# Tuning a minibinder against a gamma-glutamylcyclotransferase AIG2-like protein

The target is a gamma-glutamylcyclotransferase AIG2-like domain-containing protein from Pseudomonadota.

Target sequence: MGLFVYGTLLDPDVLARRSGQPAPLRRLRWARLRGWRRVAMRGGRWPTLVRQRGGWVDGALIALPAAAFGRIAAYEGPAYRLTRVVAAADGRDTAALTWIAPAAARRAWKG

Starting binder: MSEDEEFLTSLMFVAFYRLVPDNPEVQELLDEFAQAVKAAGISSLEDALRIMDALRSKFGEKLSDEEFERLKRKAAEAFRRELAQQ

Backbone model:
Amino acid sequence: MGLFVYGTLLDPDVLARRSGQPAPLRRLRWARLRGWRRVAMRGGRWPTLVRQRGGWVDGALIALPAAAFGRIAAYEGPAYRLTRVVAAADGRDTAALTWIAPAAARRAWKG
Amino acid sequence: MSEDEEFLTSLMFVAFYRLVPDNPEVQELLDEFAQAVKAAGISSLEDALRIMDALRSKFGEKLSDEEFERLKRKAAEAFRRELAQQ
């Protein structure tokens, strides 16, 4: 199953280091989440997502082994939860996972 | 493996990696655990706990019996918490 990235993990070096996967740049595909909006956590520099009808988030999709999600969890921190989403890539909707800080429903970010 | 099983497997690793120290020896144990999980797949918390039990001897080199059982309880609680948010 793929990971949708939209924040600091878009940097291939960060992604490689935090996922334990080599050379991820060739495997990143441009992708979009519909029905979401990118916001940042207040008091922090890290983005999260909130539901928004008609909104979208541009990012990338990459297939990762299950253990890589655990390695990334340590980097993302305890506020971020692994969440099921549907990502549009290559003209198709694909089941994917992404990191969302659910407390973002209580905090809005000005990006 | 189904999408549900892949998701549960990924959630298990999220819960487990948050409980253990980030060091090379622990990473090696997690790699062995990941290989066992990949071969078995999981569809429930019970499956995840069975895999932990199957690998007890490898974890037992680093942990007492009491420490291992505590880790299992903490992992189960963390996994339930992740599932409840879905």

All structures and binding outcomes here are computational estimates, and none has been measured.

## The first helix and the target's N-terminus

The first step is Glu3Ser + Arg18Phe, both on the binder's first helix. Glu3 rests on target Met1, while Arg18 lies against target Ala73 and hydrogen-bonds to the backbone of Gly77 and Tyr80. The thing to know about this pair is that it greatly weakens the predicted interaction. No reliable binding geometry emerges, perhaps because a phenyl ring cannot replace arginine's hydrogen bonds. The starting design remains the parent, the best design so far, on which the next step is built.

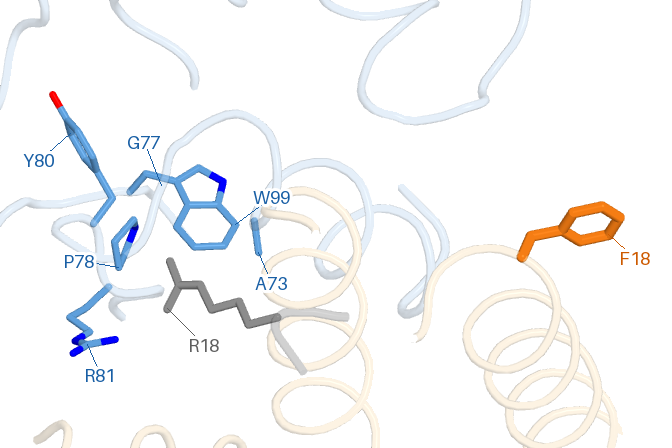
Arg18Phe overlaid on the parent's pose near target Ala73, Gly77 and Tyr80, with the old side chain gray, the new one orange and target residues blue. Throughout, dashed lines are the polar contacts of just the one model drawn; some don't hold up in repeat predictions, and the text doesn't count them.

Glu6Asn + Glu82Ile replaces a glutamate bonded to the backbone of target Met1 and another that grazes target Arg81. With these applied, predicted binding is sharply reduced. The binder cannot be placed with confidence. Asparagine may be too short to reach Met1, though either substitution could be responsible.

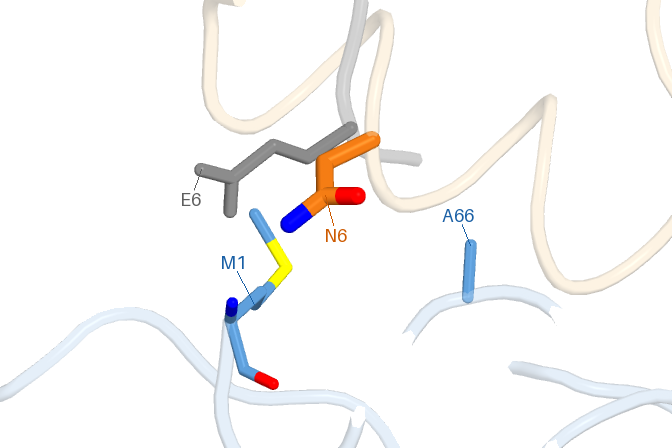
Glu6Asn overlaid on the parent's pose beside target Met1 and Ala66.

## The second helix and the rim

In Gln27Leu + Lys38Glu, the glutamine only brushes target Arg71 and the lysine has no lasting partner. Against the target, this form is predicted to perform better than the parent, and it takes over. Leu27 stays peripheral, but Glu38 now lies against target Ala66 and bonds to its backbone. Ala66 begins a helix, where exposed amides welcome a carboxylate, so this is a plausible source of the gain. Elsewhere, binder Arg18 adds a backbone bond to target Ala73, while binder Gln86 loses its bond to target Leu82.

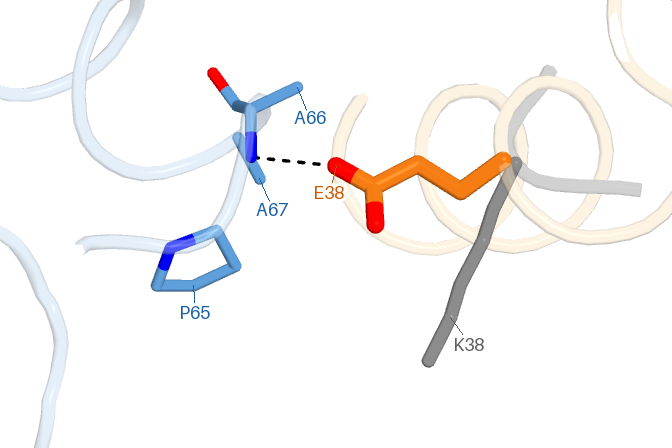
Lys38Glu beside target Pro65, Ala66 and Ala67.

Glu3Arg + Glu28Asp changes two marginal residues, the first now skimming target Met1, Arg84 and Ala95, the second target Arg71. Taken on its own, this variant is expected to bind less tightly than the parent. Yet Arg3 settles on target Met1 and Ala95, and Asp28 forms a salt bridge with target Arg71. These contacts do not explain the loss.

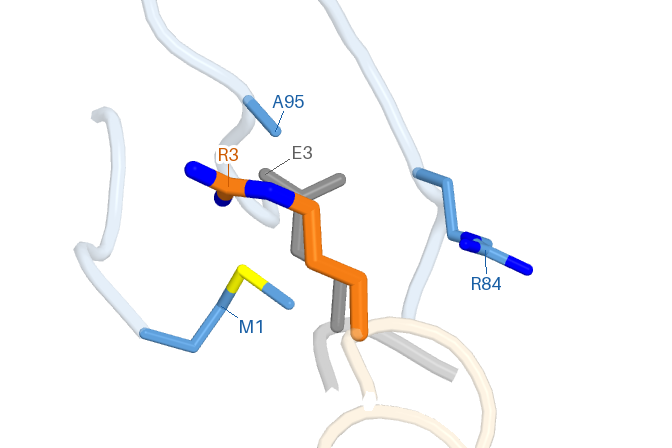
Glu3Arg with target Met1, Arg84 and Ala95.

## The hydrophobic center and its edge

Val14Thr + Glu38Gly alters a valine nestled among target Phe69, Ala73, Leu82 and Trp99, along with the glutamate on target Ala66. Here predicted binding stays put, and the parent is kept. Thr14 holds on to target Ala73 and Trp99, probably because it shares valine's shape, while Gly38 makes no steady contact. The Glu38 bond therefore looks dispensable, unless threonine is compensating.

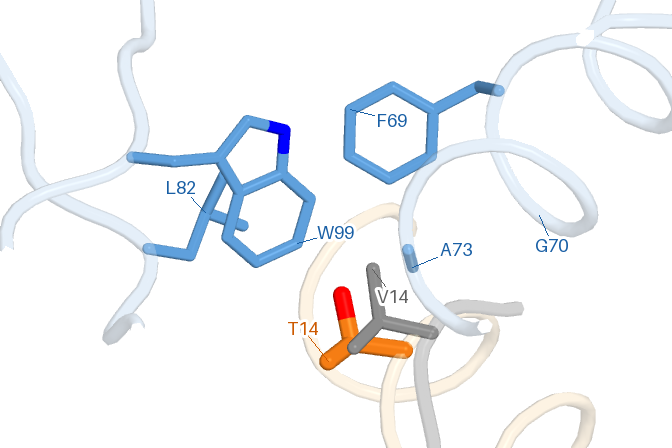
Val14Thr among target Phe69, Ala73, Leu82 and Trp99.

Glu3Thr + Ser10Ile pairs the loosely engaged Glu3 with a serine that touches target Phe69. When binding is modelled, the result is a gain over the parent, and both substitutions are carried forward. Thr3 remains marginal, whereas Ile10 spreads over target Ala66, Phe69 and Leu97. A larger aliphatic side chain likely covers this nonpolar patch better than a small hydroxyl-bearing one.

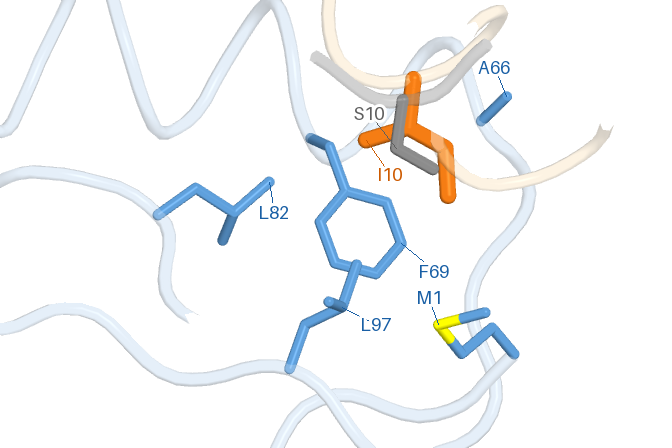
Ser10Ile facing target Ala66, Phe69 and Leu97.

Next is Asp4Glu + Ala15Ser, where the aspartate forms a salt bridge with target Arg84 and the alanine has no regular contact. What matters about this pair is that it leaves the predicted interaction essentially alone, so it is not adopted. Glu4 keeps the bridge, suggesting that the flexible arginine accommodates either length of acid, and Ser15 stays unengaged.

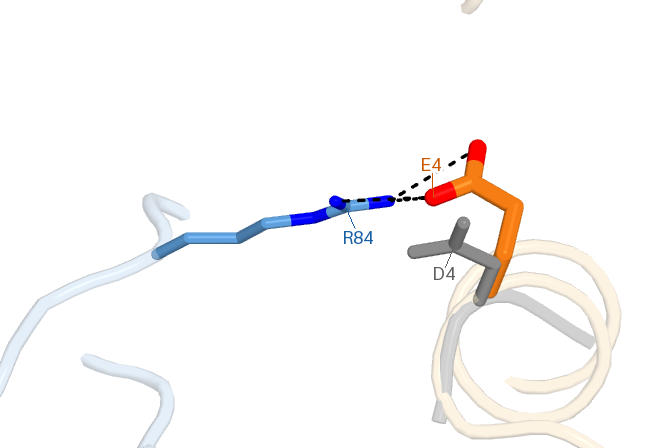
Asp4Glu opposite target Arg84.

## The target helix and the loop that follows it

Tyr17Trp + Leu27Met replaces a ring lying across target Gly70 and Arg71, and a leucine at the fringe of that arginine. With both in place, computed binding is much reduced. Trp17 covers the same residues, but Met27 is out of contact, binder Pro21 and Ala34 leave target Ala74 and Ala67, and binder Glu38 loses its backbone bond. The bulkier indole may be propping the surfaces apart.

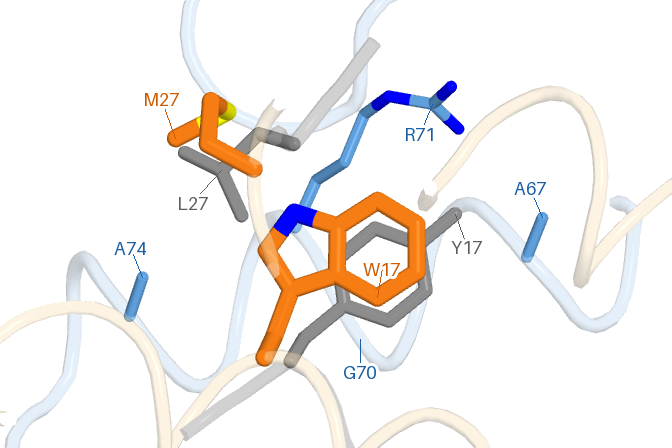
Tyr17Trp + Leu27Met along target Ala67, Gly70, Arg71 and Ala74.

Pro21Met + Asp31Tyr changes the loop proline resting on target Ala74 and the aspartate that forms a salt bridge with target Arg71. This form performs far worse than the parent in the prediction. No dependable pose is found, and either losing the charge pair or loosening the loop could account for that.

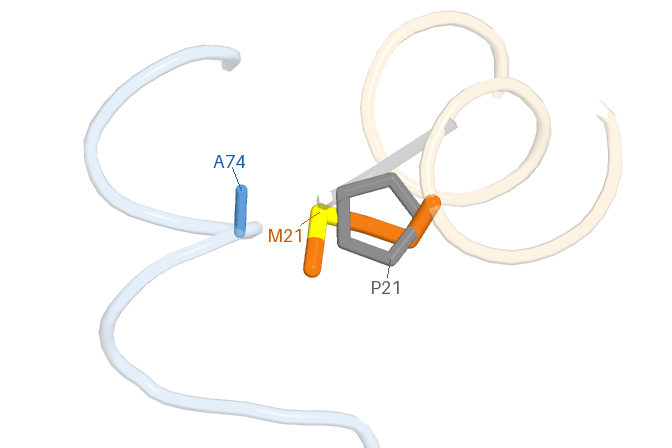
Pro21Met next to target Ala74.

Glu6Val + Arg18Val exchanges side chains that bond to the target backbone, the first at Met1 and the second at Ala73, Gly77 and Tyr80. As modelled, this variant may well bind far less tightly than the parent. It has no convincing placement, which fits valine's lack of both reach and polar side-chain atoms.

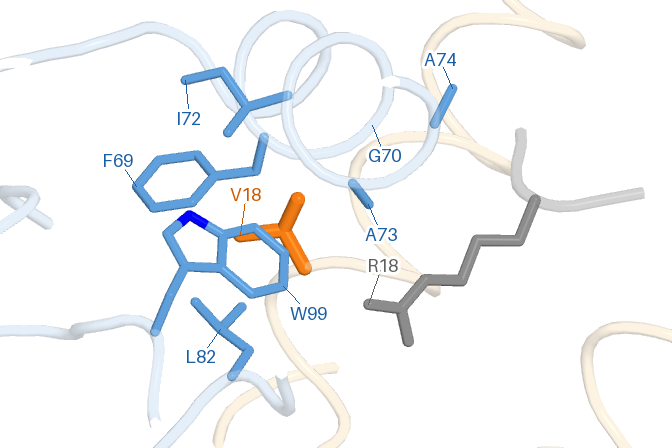
Arg18Val overlaid on the parent's pose near target Ala73, Ala74 and Trp99.

Arg18His + Leu27Glu revisits that loop-binding arginine, together with the leucine near target Arg71. Predicted binding goes down steeply. His18 just reaches target Ala73, Glu27 finds no stable partner, and the binder shifts, losing contacts at its Pro21, Ala34 and Gln85. Histidine can donate hydrogen bonds, but it is probably too short to reach the loop.

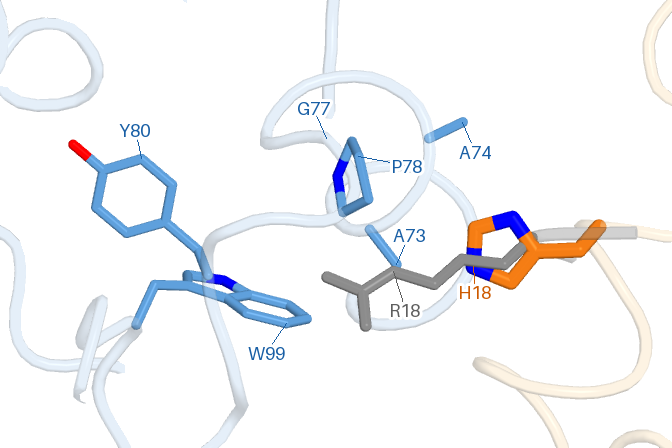
Arg18His with target Ala73, Gly77 and Tyr80.

Thr3Glu + Phe13Met restores the original residue where threonine skims target Met1 and Arg84, and replaces a ring sitting on target Ala66 and Ala67. The computed result for binding is a gain, making this the new parent. Glu3 is again marginal, Met13 rests on target Ala66, and binder Tyr17 picks up target Ala67, although binder Ile10 and Val14 give up some packing. A flexible methionine may fit these small alanines more easily than a rigid ring.

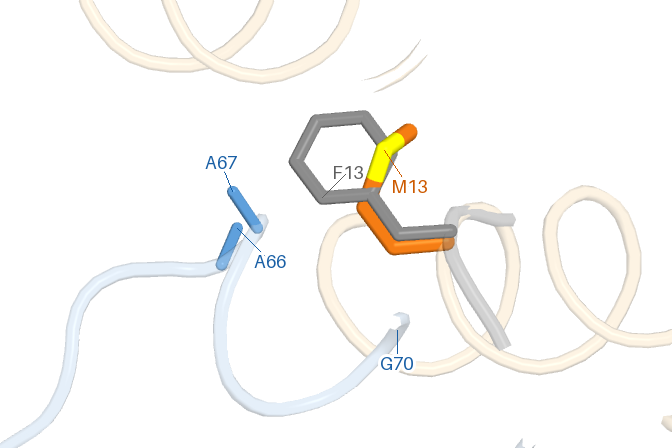
Phe13Met over target Ala66, Ala67 and Gly70.

## Target Arg71 and Arg81

Tyr17Asp + Asp31Leu changes the tyrosine on target Ala67, Gly70 and Arg71 and the acid paired with that arginine. The point about this combination is that it severely weakens the modelled interaction. The binder docks differently, with Asp17 forming a salt bridge to target Arg81 and a backbone bond to target Leu82, while Leu31 takes the tyrosine's old patch. Exchanging charged and nonpolar character has probably spoiled the original match.

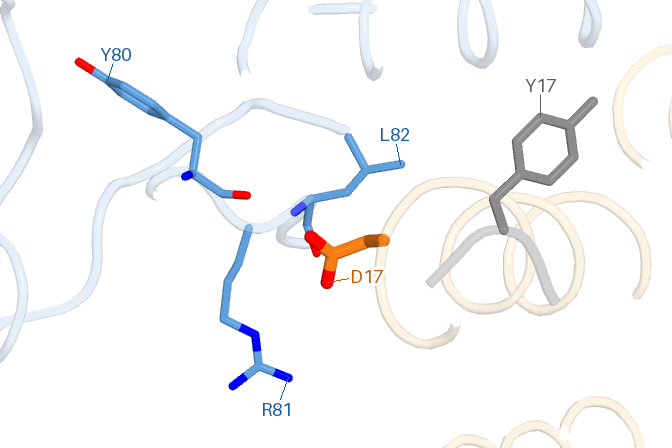
Tyr17Asp near target Tyr80, Arg81 and Leu82, with the parent overlaid on the new pose.

Asp31Leu + Gln85Arg again replaces the partner of target Arg71, now with a fourth-helix glutamine that hydrogen-bonds to target Arg81. With these applied, binding is expected to be greatly reduced. Leu31 has no lasting contact, and Arg85 bonds to the backbone of target Pro78 while lying against target Arg81. The missing salt bridge and the neighboring positive charges could both contribute.

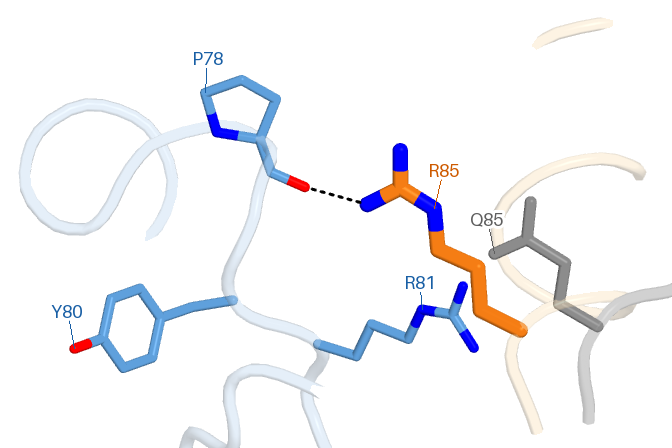
Gln85Arg beside target Pro78, Tyr80 and Arg81.

## The face of the first helix and its flanks

Glu3Met + Met13Phe changes the peripheral glutamate and the methionine on target Ala66. Against the target, this form is predicted to do worse than the parent. Met3 meets target Met1, and Phe13 reclaims target Ala67 from binder Tyr17. Binder Ile10 and Val14 gain packing too, so the contacts offer no simple explanation. The result fits a preference for Met13 or for Glu3, since positions 3 and 13 change together in both comparisons.

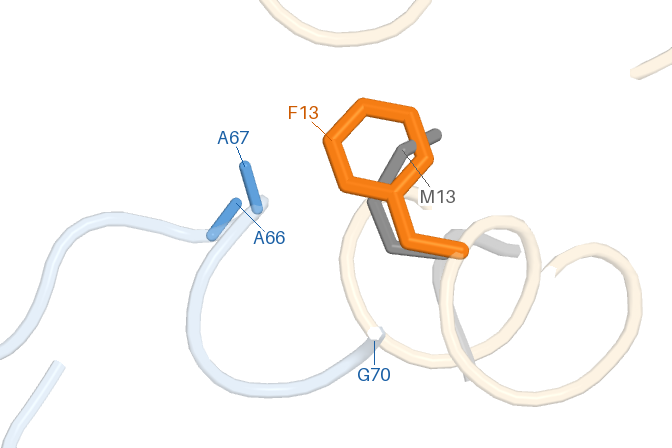
Met13Phe against target Ala66, Ala67 and Gly70.

In Phe7Met + Leu27Arg, the ring lies on target Arg84 and Leu97 and the leucine grazes target Arg71. By itself, this variant is expected to bind about as tightly as the parent, which stays. Met7 keeps the ring's contacts, so aromaticity seems optional. Arg27 brings a like charge against target Arg71, perhaps offset by a new salt bridge from binder Glu82 to target Arg81.

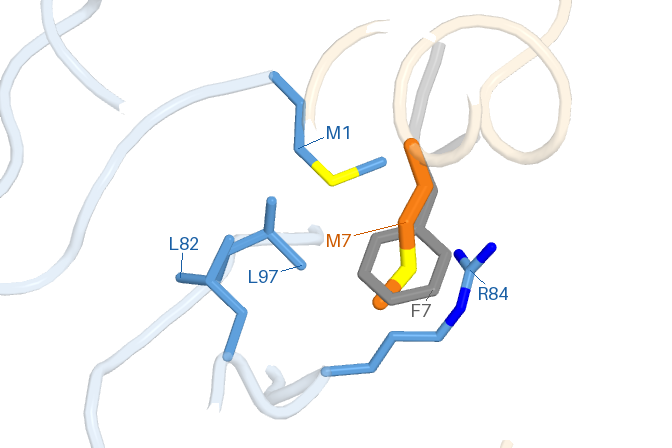
Phe7Met with target Met1, Leu82, Arg84 and Leu97.

Val14Tyr + Arg18Tyr replaces the valine on target Ala73 and Trp99 and the arginine bonded to the adjoining backbone. Modelled binding drops a long way, and no trustworthy pose remains. Tyrosine may crowd the valine's site, and it is unlikely to reproduce the arginine's hydrogen bonding.

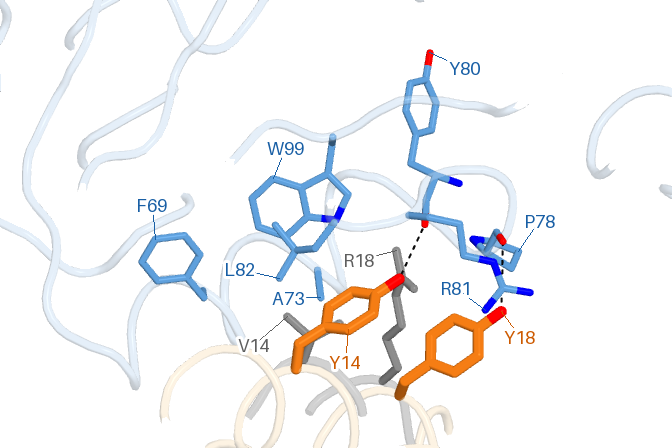
Val14Tyr + Arg18Tyr among target Phe69, Ala73, Tyr80 and Trp99.

Glu3Gln + Ile10Met alters the rim glutamate and the isoleucine on target Phe69 and Leu97. For predicted binding, the result is parity, and the parent is retained. Gln3 lies on target Met1 and Ala95, while Met10 covers the isoleucine's patch plus target Ala66. Either hydrophobic side chain appears to serve at position 10.

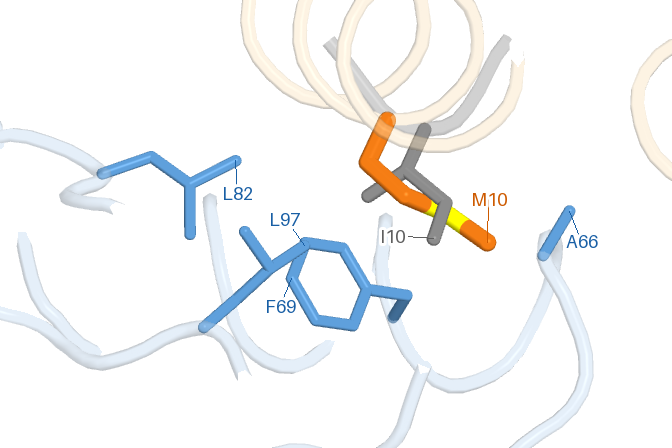
Ile10Met facing target Ala66, Phe69 and Leu97.

Glu28Trp + Gln85Glu changes an acid at the edge of target Arg71 and the glutamine bonded to target Arg81. The thing to know here is that the predicted interaction weakens greatly. Trp28 makes no steady contact, Glu85 touches target Arg81 without a hydrogen bond or salt bridge, and binder Arg18 lets go of target Ala73. The lost bonds may be the cause, since an opposite charge nearby does not guarantee a good pairing.

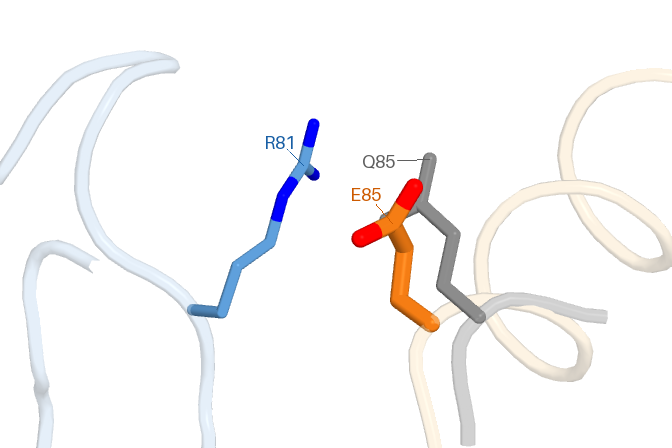
Gln85Glu beside target Arg81.

## The interface as a whole

The best design is the parent made by Thr3Glu + Phe13Met. It differs from the start by Ser10Ile + Phe13Met + Gln27Leu + Lys38Glu and is predicted to bind far better, with a confidently modelled interface.

Final binder: MSEDEEFLTILMMVAFYRLVPDNPEVLELLDEFAQAVEAAGISSLEDALRIMDALRSKFGEKLSDEEFERLKRKAAEAFRRELAQQ

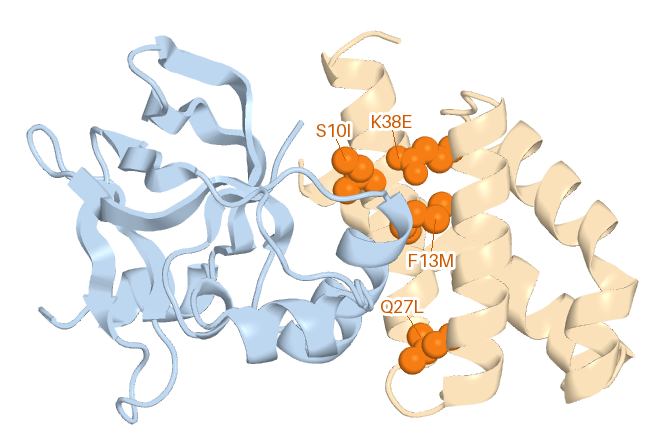
The final complex, with the target pale blue, the binder pale orange and side chains that differ from the start as orange spheres.

The predictions favor a first helix that presents a nonpolar face of moderate bulk. That means phenylalanine or methionine at binder position 7, isoleucine or methionine at 10 against target Phe69 and Leu97, probably methionine at 13 on target Ala66, and compact valine or threonine at 14 by target Trp99. Binder Tyr17 extends this face over target Gly70, with Pro21 and Ala34 of the binder alongside.

Around that center, they favor specific polar partners. Binder Arg18 grips the target backbone at Ala73, Gly77 and Tyr80, and every variant lacking it is predicted to fare far worse. The binder also keeps an acid at 4 for target Arg84, Glu6 for target Met1, Asp31 for target Arg71 and Gln85 for target Arg81. Its Glu38 suits the start of the target helix but seems optional.

The predictions argue against removing the polar partners at binder positions 6, 18 and 31, enlarging 14 or 17, or putting a charge at 17 or 85. Extra packing at position 3 brings no evident benefit. Because every step changes two residues, each of these single-position preferences remains an inference.